# Fitting a minibinder to ribosomal-protein-alanine N-acetyltransferase

The binder covers a patch of strands rich in valine, alanine, proline and leucine, bordered by charged residues on a helix and nearby loops. This surface belongs to our target, ribosomal-protein-alanine N-acetyltransferase from Actinomycetota.

Target sequence: MEIAPLKKKDLRSIVAIEKASFPEPWSEALLRSELDAGESRRYTKAVIDKNIVGYLGLMFVDDEVHVNTLAVLPDARGKGVASRLLLDGIRASLERAAIHMTLEVAVTNEGAQGLYRRFGMAPVGVRRGYYAQGEDALVMWARDLDSEIECARRDVIAESLGLTL

Starting binder: MEDAKEEFEEFYNKVKDLPVEERYKKLKDFYEGKRLLLKVAEKHPEDGSPSEYRGLRKNTKRAIKLGKKALEEVEKER

Backbone model:
């Protein structure tokens, strides 16, 4: 499995993953604008056997990193793809002193919530009716990602995937 | 993380001068949002978070009490 920068030539594949992953997928135009947003964004893809199987979109604001999107193809789930993407994303975030992570996730998406809890995220709020169909979003944060405790947490995750950080 | 009292006062100051029906809707949304957060927090009480997130359930319960009281007061105005 390879983690690499997401490029404009990849957008058709990313749109397909969006449609397979979300009831309200991001448009190609929105994804393209994210790739054109410059240094405040970091979009990466996960590749297995030359196929894009997942991606992560990050936005940086001061010392914060926001997970704008994270998706993995259903057929590639259970292989640690999302964890590999997040490990890479947090490493890059720390290199630019973005030490606090936040995101929104559907209250009904227990799988994604479980992943984020393993990375040290905790719920801090709810945004009612956040999604167009009226579904609520859970707001989650992990703070001080550069701390020894949070670094050790990610080392355990990396070891479980056969990686060395 | 904000103390529940401070968070509620900041929210309340934004809504206190709204017409009664708008105030009711915003207070109800705040209250119901906090109840949902508590439900999530109670489902996973051992969530691994930095020590500053300890007390999430306690702070959420306090916010629910504040929101419930304010909602009951605005009901009297309706």
């Amino acid at each position: 499995m390879e983690i690499a920068p997401l490029k404009k030539k990849d957008l058709r594949s990313i749109v397909a993953i969006e449609k397979a992953s979300f009831p309200e997928p991001w448009s190609e135009a929105l994804l393209r604008s994210e790739l054109d947003a410059g240094e405040s964004r970091r979009y990466t893809k996960a590749v297995i056997d030359k196929n894009i199987v997942g991606y992560l979109g990050l936005m940086f604001v001061d010392d914060e990193v926001h997970v704008n999107t994270l998706a993995v193809l259903p057929d590639a789930r259970g292989k640690g793809v999302a964890s590999r993407l997040l490990l890479d994303g947090i490493r890059a975030s720390l290199e630019r002193a973005a030490i606090h992570m936040t995101l929104e996730v559907a209250v009904t998406n227990e799988g994604a919530q479980g992943l984020y809890r393993r990375f040290g995220m905790a719920p801090v709020g709810v945004r009612r009716g956040y999604y167009a169909q009226g579904e609520d979003a859970l707001v989650m944060w992990a703070r001080d990602l550069d701390s020894e405790i949070e670094c050790a947490r990610r080392d355990v995750i990396a070891e479980s995937l056969g990686l060395t950080l | 993380m904000e103390d529940a009292k401070e968070e509620f006062e900041e929210f309340y100051n934004k809504v206190k001068d709204l017409p009664v029906e708008e105030r009711y809707k915003k207070l109800k949304d705040f209250y119901e949002g906090k109840r949902l957060l508590l439900k999530v927090a109670e489902k996973h009480p051992e969530d691994g978070s930095p020590s500053e997130y300890r007390g999430l359930r306690k702070n959420t319960k306090r916010a629910i009490k504040l929101g419930k009281k304010a909602l009951e007061e605005v009901e009297k105005e309706r």

The binder has 78 residues, so every residue numbered above 100 is the target's. All structures and binding outcomes here are computed predictions, with no experiment behind them. Each candidate is made from the best design so far, the parent, and compared with it.

## L37R and E52L

Binder L37, on helix 2, lies against target P123, V124 and G125. E52, on helix 3, touches R143 and sits near the like-charged D144. What happens when they become arginine and leucine?

Result: Predicted affinity is much lower, and the parent stays. The candidate has no reliable placement on the target. A charge on nonpolar strand surface is a plausible cause, but the two swaps cannot be separated.

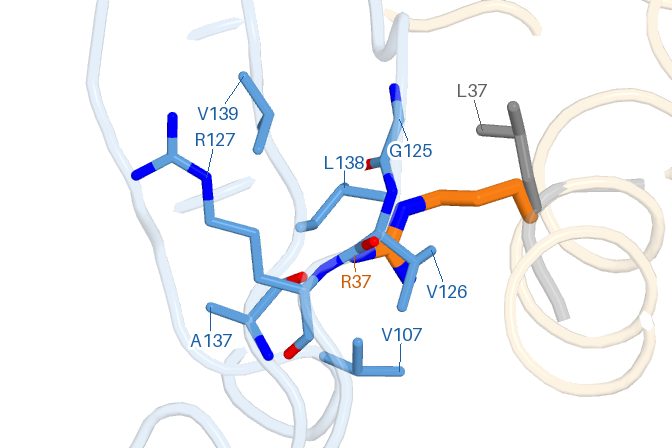
L37R, with the candidate laid onto the parent's pose, shows the old side chain in gray, the new in orange, and target residues including V107, G125, V126 and L138 in blue. Here and below, any dashes link polar atoms that lie close in one sampled model; the text goes by what most predictions agree on, which may be fewer bonds.

## K43R

K43, on binder helix 2, forms a salt bridge with target E110. How does arginine, with the same charge, compare?

Result: The swap is expected to hurt and is dropped. The modelled complex is too uncertain for contacts to explain why.

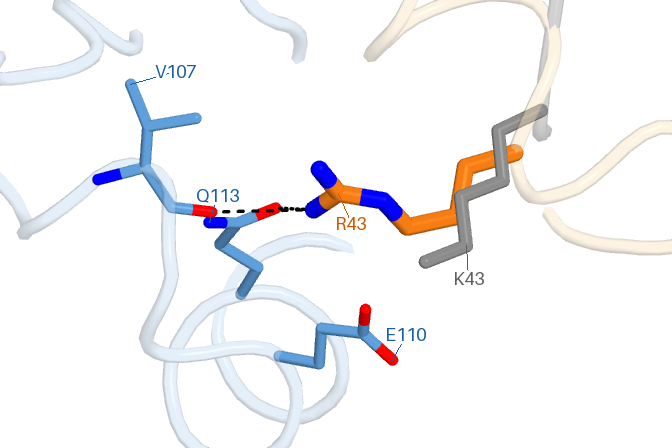
K43R beside target V107, E110 and Q113.

## H44R

Binder loop residue H44 rests against target R117. What does arginine do in its place?

Result: Predicted affinity is lower, so histidine stays. No dependable binding arrangement emerges; perhaps a long, positive side chain makes a poor neighbor for R117.

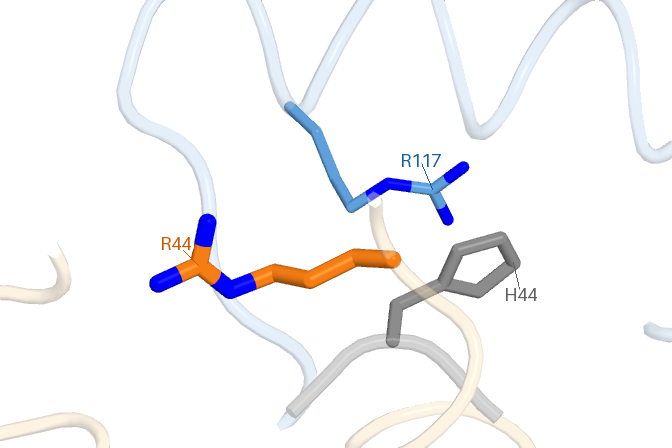
H44R next to target R117.

## V40F and A41M

On helix 2, V40 touches target P123 and L138, while A41 makes no consistent contact. What follows from enlarging them to phenylalanine and methionine?

Result: Predicted affinity is much higher, and this candidate becomes the parent. F40 reaches V107 as well as P123 and L138, while M41 grazes P123. The binder shifts, bringing Y53 against P123 and L56 against V124. K43 loses its bridge to E110, and E52 leaves R143 and D144. The ring probably fills the nonpolar patch better, though this pair alone cannot assign the credit.

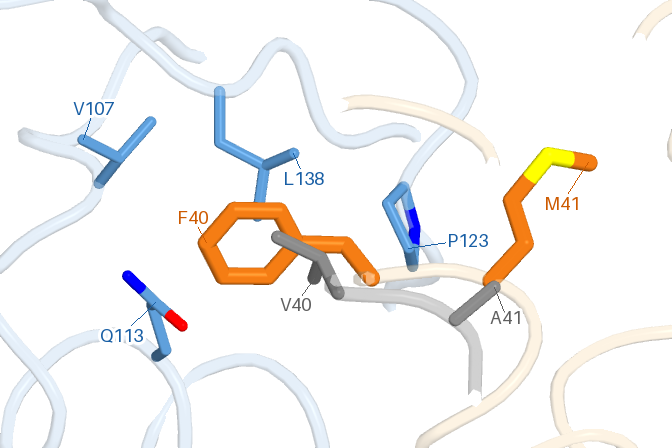
V40F and A41M with target V107, Q113, P123 and L138.

## D29E, G48Y and L56I

D29, on helix 2, lies against target R128 and forms a salt bridge with it. Loop residue G48 only brushes A122, and L56, on helix 3, touches V124. How do glutamate, tyrosine and isoleucine fare there?

Result: Together they are expected to help, and all three carry forward. Y48 covers A122 and P123 and hydrogen-bonds to the P123 backbone, while Y53 loses both residues. I56 keeps V124, but E29 hardly reaches R128. The new tyrosine contacts may explain the gain, although no swap is isolated.

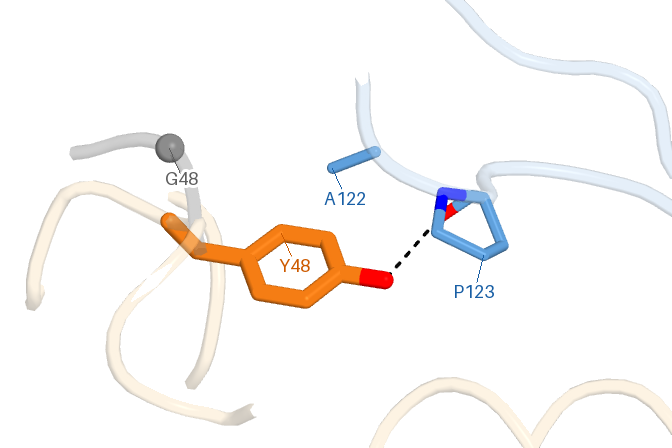
G48Y beside target A122 and P123.

## E29D

The parent's E29 makes only glancing contact with target R128. Does returning to the shorter aspartate matter?

Result: Predicted affinity is higher, giving a new parent. D29 regains close contact and the salt bridge, probably because its shorter reach places the charge better. The previous gain therefore seems to come from G48Y, L56I or both: a favorable group of swaps can hide an unfavorable member.

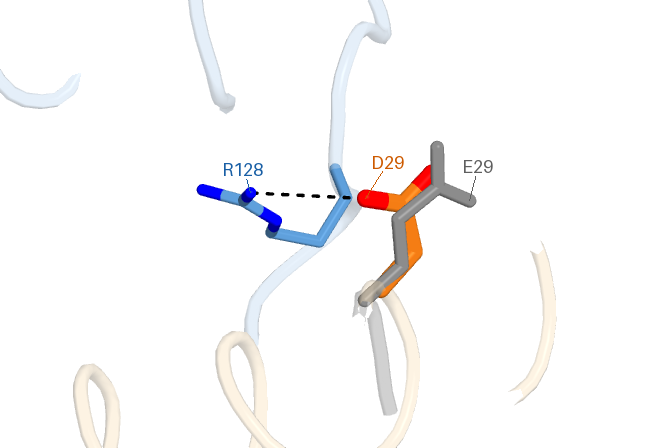
E29D next to target R128.

## G33S, F40H and H44N

G33, on helix 2, skims target V126 and R128. F40 contacts V107, P123 and L138, and H44 leans on R117 and hydrogen-bonds to it. What do serine, histidine and asparagine bring?

Result: Predicted affinity is far lower, and none is kept. S33 remains marginal, H40 misses V107, and N44 has no lasting contact. Among other rearrangements, binder E46 loses its salt bridge to R117. Losses at both the nonpolar patch and R117 may contribute.

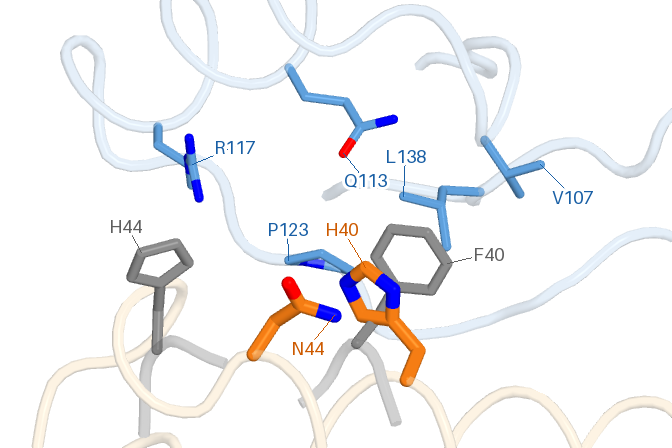
F40H and H44N with target V107, Q113, R117, P123 and L138.

## L36W, H44Y and Y48M

L36, on helix 2, touches target V126 and D136. In the loop, H44 engages R117, and Y48 covers A122 and P123. What if they become tryptophan, tyrosine and methionine?

Result: The combination is expected to hurt greatly and is discarded. With no trustworthy placement, the cause stays open. Tryptophan may crowd its site, and methionine cannot supply tyrosine's hydrogen bond to the target backbone.

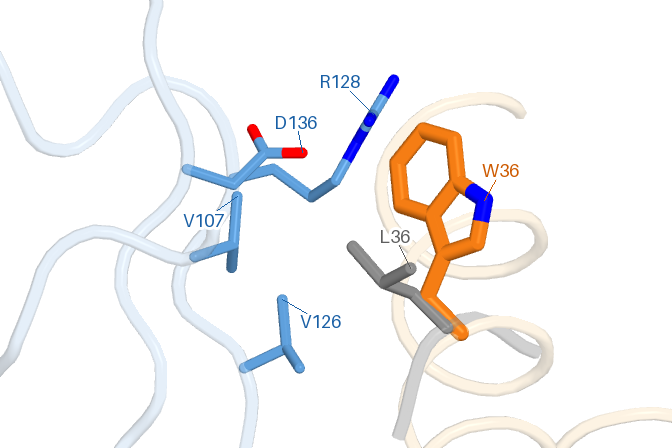
L36W, with the candidate laid onto the parent's pose, near target V107, V126, R128 and D136.

## D47K

Binder loop residue D47 forms a salt bridge with target R117. What does reversing its charge do?

Result: Predicted affinity is much lower, so D47 stays. K47 instead pairs with E110 and hydrogen-bonds to Q113. The binder shifts, E52 pairs with R117, and H44 loses its hydrogen bond. The new salt bridges apparently cannot replace the loop's original hold on R117.

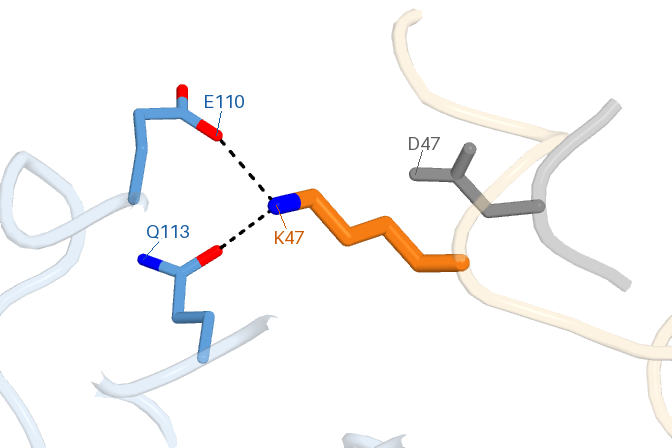
D47K, with the old binder laid onto the new pose, near target E110 and Q113.

## F40L

Binder F40 spans target V107, P123 and L138. How does leucine, smaller but still nonpolar, compare?

Result: This swap is expected to hurt badly, and the parent stands. L40 retains only L138, while L36 picks up V107 and leaves D136. Hydrophobicity alone seems insufficient without the breadth to span the patch.

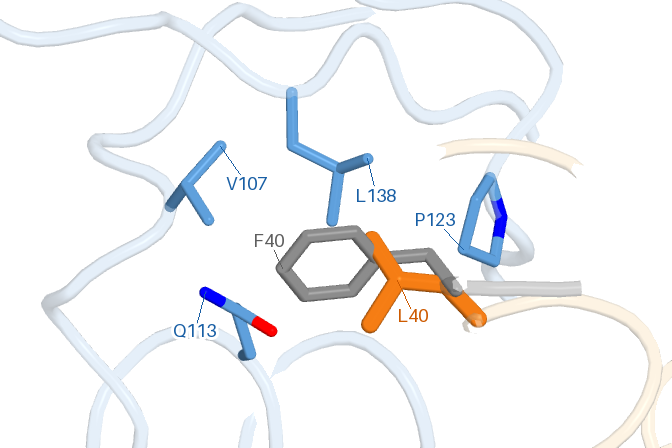
F40L among target V107, Q113, P123 and L138.

## D29S, E32Y and L37T

On helix 2, D29 and E32 both form salt bridges with target R128, and L37 lies along P123, V124 and G125. What comes of serine, tyrosine and threonine here?

Result: The candidate has lower predicted affinity and is set aside. S29 still touches R128 and Y32 grazes it, but both bridges vanish. T37 keeps G125 and hydrogen-bonds to the V126 backbone, giving up P123 and V124. Lost charge pairing, lost nonpolar contact or both could be responsible.

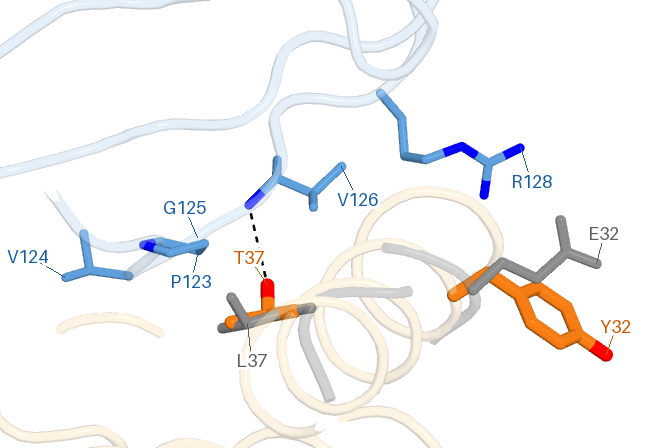
L37T and E32Y with target P123, V124, G125, V126 and R128.

## L37F

Binder L37 covers the target strand from P123 to G125. What does an aromatic ring change?

Result: Predicted affinity is about the same, and leucine stays. F37 extends to V126, but F40 and Y48 no longer nestle against P123. The gain and losses may cancel.

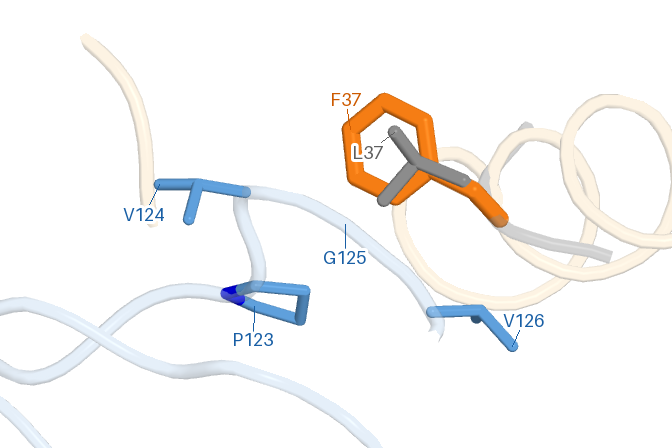
L37F along target P123, V124, G125 and V126.

## H44D

Binder H44 touches target R117 and hydrogen-bonds to it. How does a negatively charged aspartate do beside that arginine?

Result: The swap is expected to hurt and is not kept. D44 touches R117 and forms a salt bridge, so the contacts do not explain the drop. Possibly a loop already carrying E46 and D47 tolerates another acid poorly.

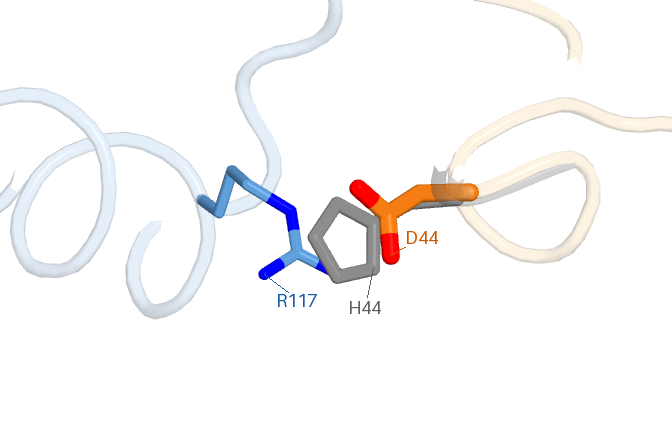
H44D beside target R117.

## D47Q

Binder D47 pairs with the charge of target R117. What happens with glutamine, polar but neutral?

Result: Predicted affinity is far lower, leaving the parent in place. Q47 touches R117 and hydrogen-bonds to the backbones of R117 and M121, but the salt bridges from both positions 46 and 47 disappear. Taken with D47K, this suggests that negative charge matters here.

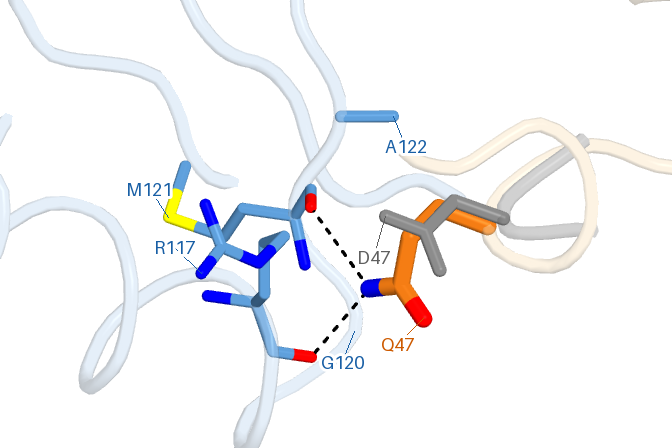
D47Q with target R117, G120, M121 and A122.

## L37W

Binder L37 still sits over target P123, V124 and G125. What should we expect from tryptophan?

Result: Predicted affinity is much lower, and leucine is retained. W37 adds V126 while F40 and Y48 lose close contact with P123, just as with L37F. Contacts alone do not distinguish the two outcomes; the larger ring may exceed the available room.

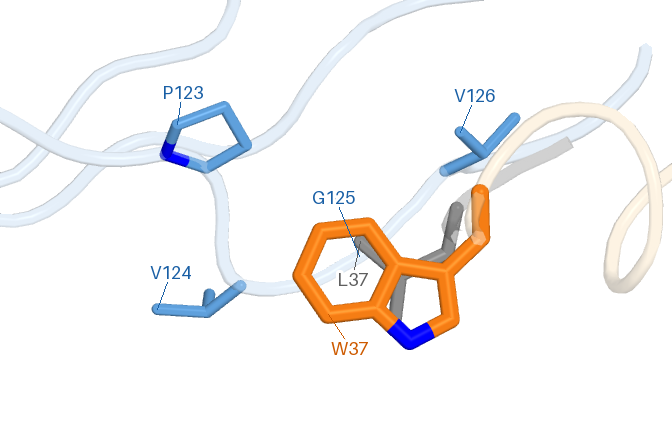
L37W along target P123, V124, G125 and V126.

## F40H

The ring of binder F40 meets target V107, P123 and L138. How does histidine fare as the only swap?

Result: It is expected to hurt severely, so F40 stays. H40 misses V107, H44 loses its hydrogen bond to R117, and contacts around R128 rearrange. A smaller, polar ring probably suits this patch poorly, which could account for much of the earlier loss alongside G33S and H44N.

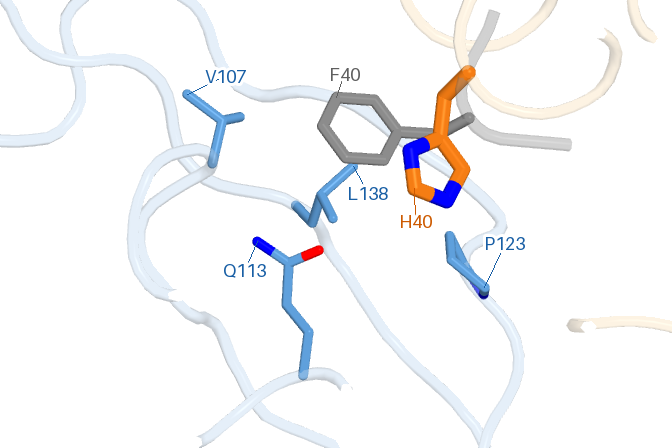
F40H among target V107, Q113, P123 and L138.

## M41V

M41, on binder helix 2, only brushes target P123. Does a compact valine make a difference?

Result: Predicted affinity is higher, and the candidate becomes the parent. V41 touches P123 just as lightly. D47 settles against R117, and Y48 eases off P123 while keeping its backbone hydrogen bond. The contacts offer no clear explanation, though a shorter side chain may let the loop adjust.

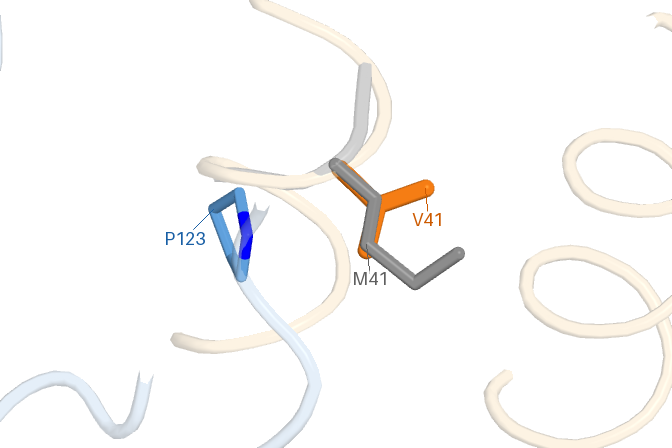
M41V near target P123.

## What this target wants from a binder

The M41V candidate is the best overall. It differs from the start by V40F, A41V, G48Y and L56I, and has much higher predicted affinity and a confidently modelled interface.

Final binder: MEDAKEEFEEFYNKVKDLPVEERYKKLKDFYEGKRLLLKFVEKHPEDYSPSEYRGIRKNTKRAIKLGKKALEEVEKER

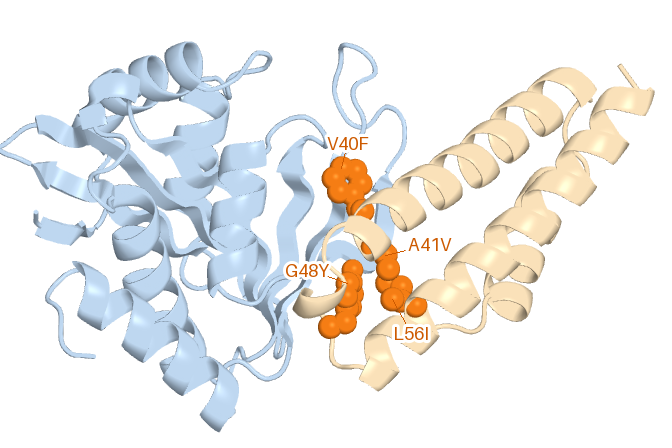
The whole final complex, with the target pale blue, the binder pale orange, and side chains that differ from the start as orange spheres.

The predictions favor a nonpolar center on binder helix 2: phenylalanine at 40 spanning target V107, P123 and L138, leucine or phenylalanine at 37 along the strand, and valine over methionine at 41. L36 covers V126, Y48 bonds to the P123 backbone and I56 meets V124, although none of these three is tested alone.

Around that center, they favor acids facing the target's arginines: D29 and E32 at R128, and E46 and D47 at R117, accompanied by histidine at 44. They disfavor a smaller or polar residue at 40, tryptophan at 37, the longer acid at 29, arginine or aspartate at 44, and loss of the negative charge at 47, even when the replacement makes new contacts.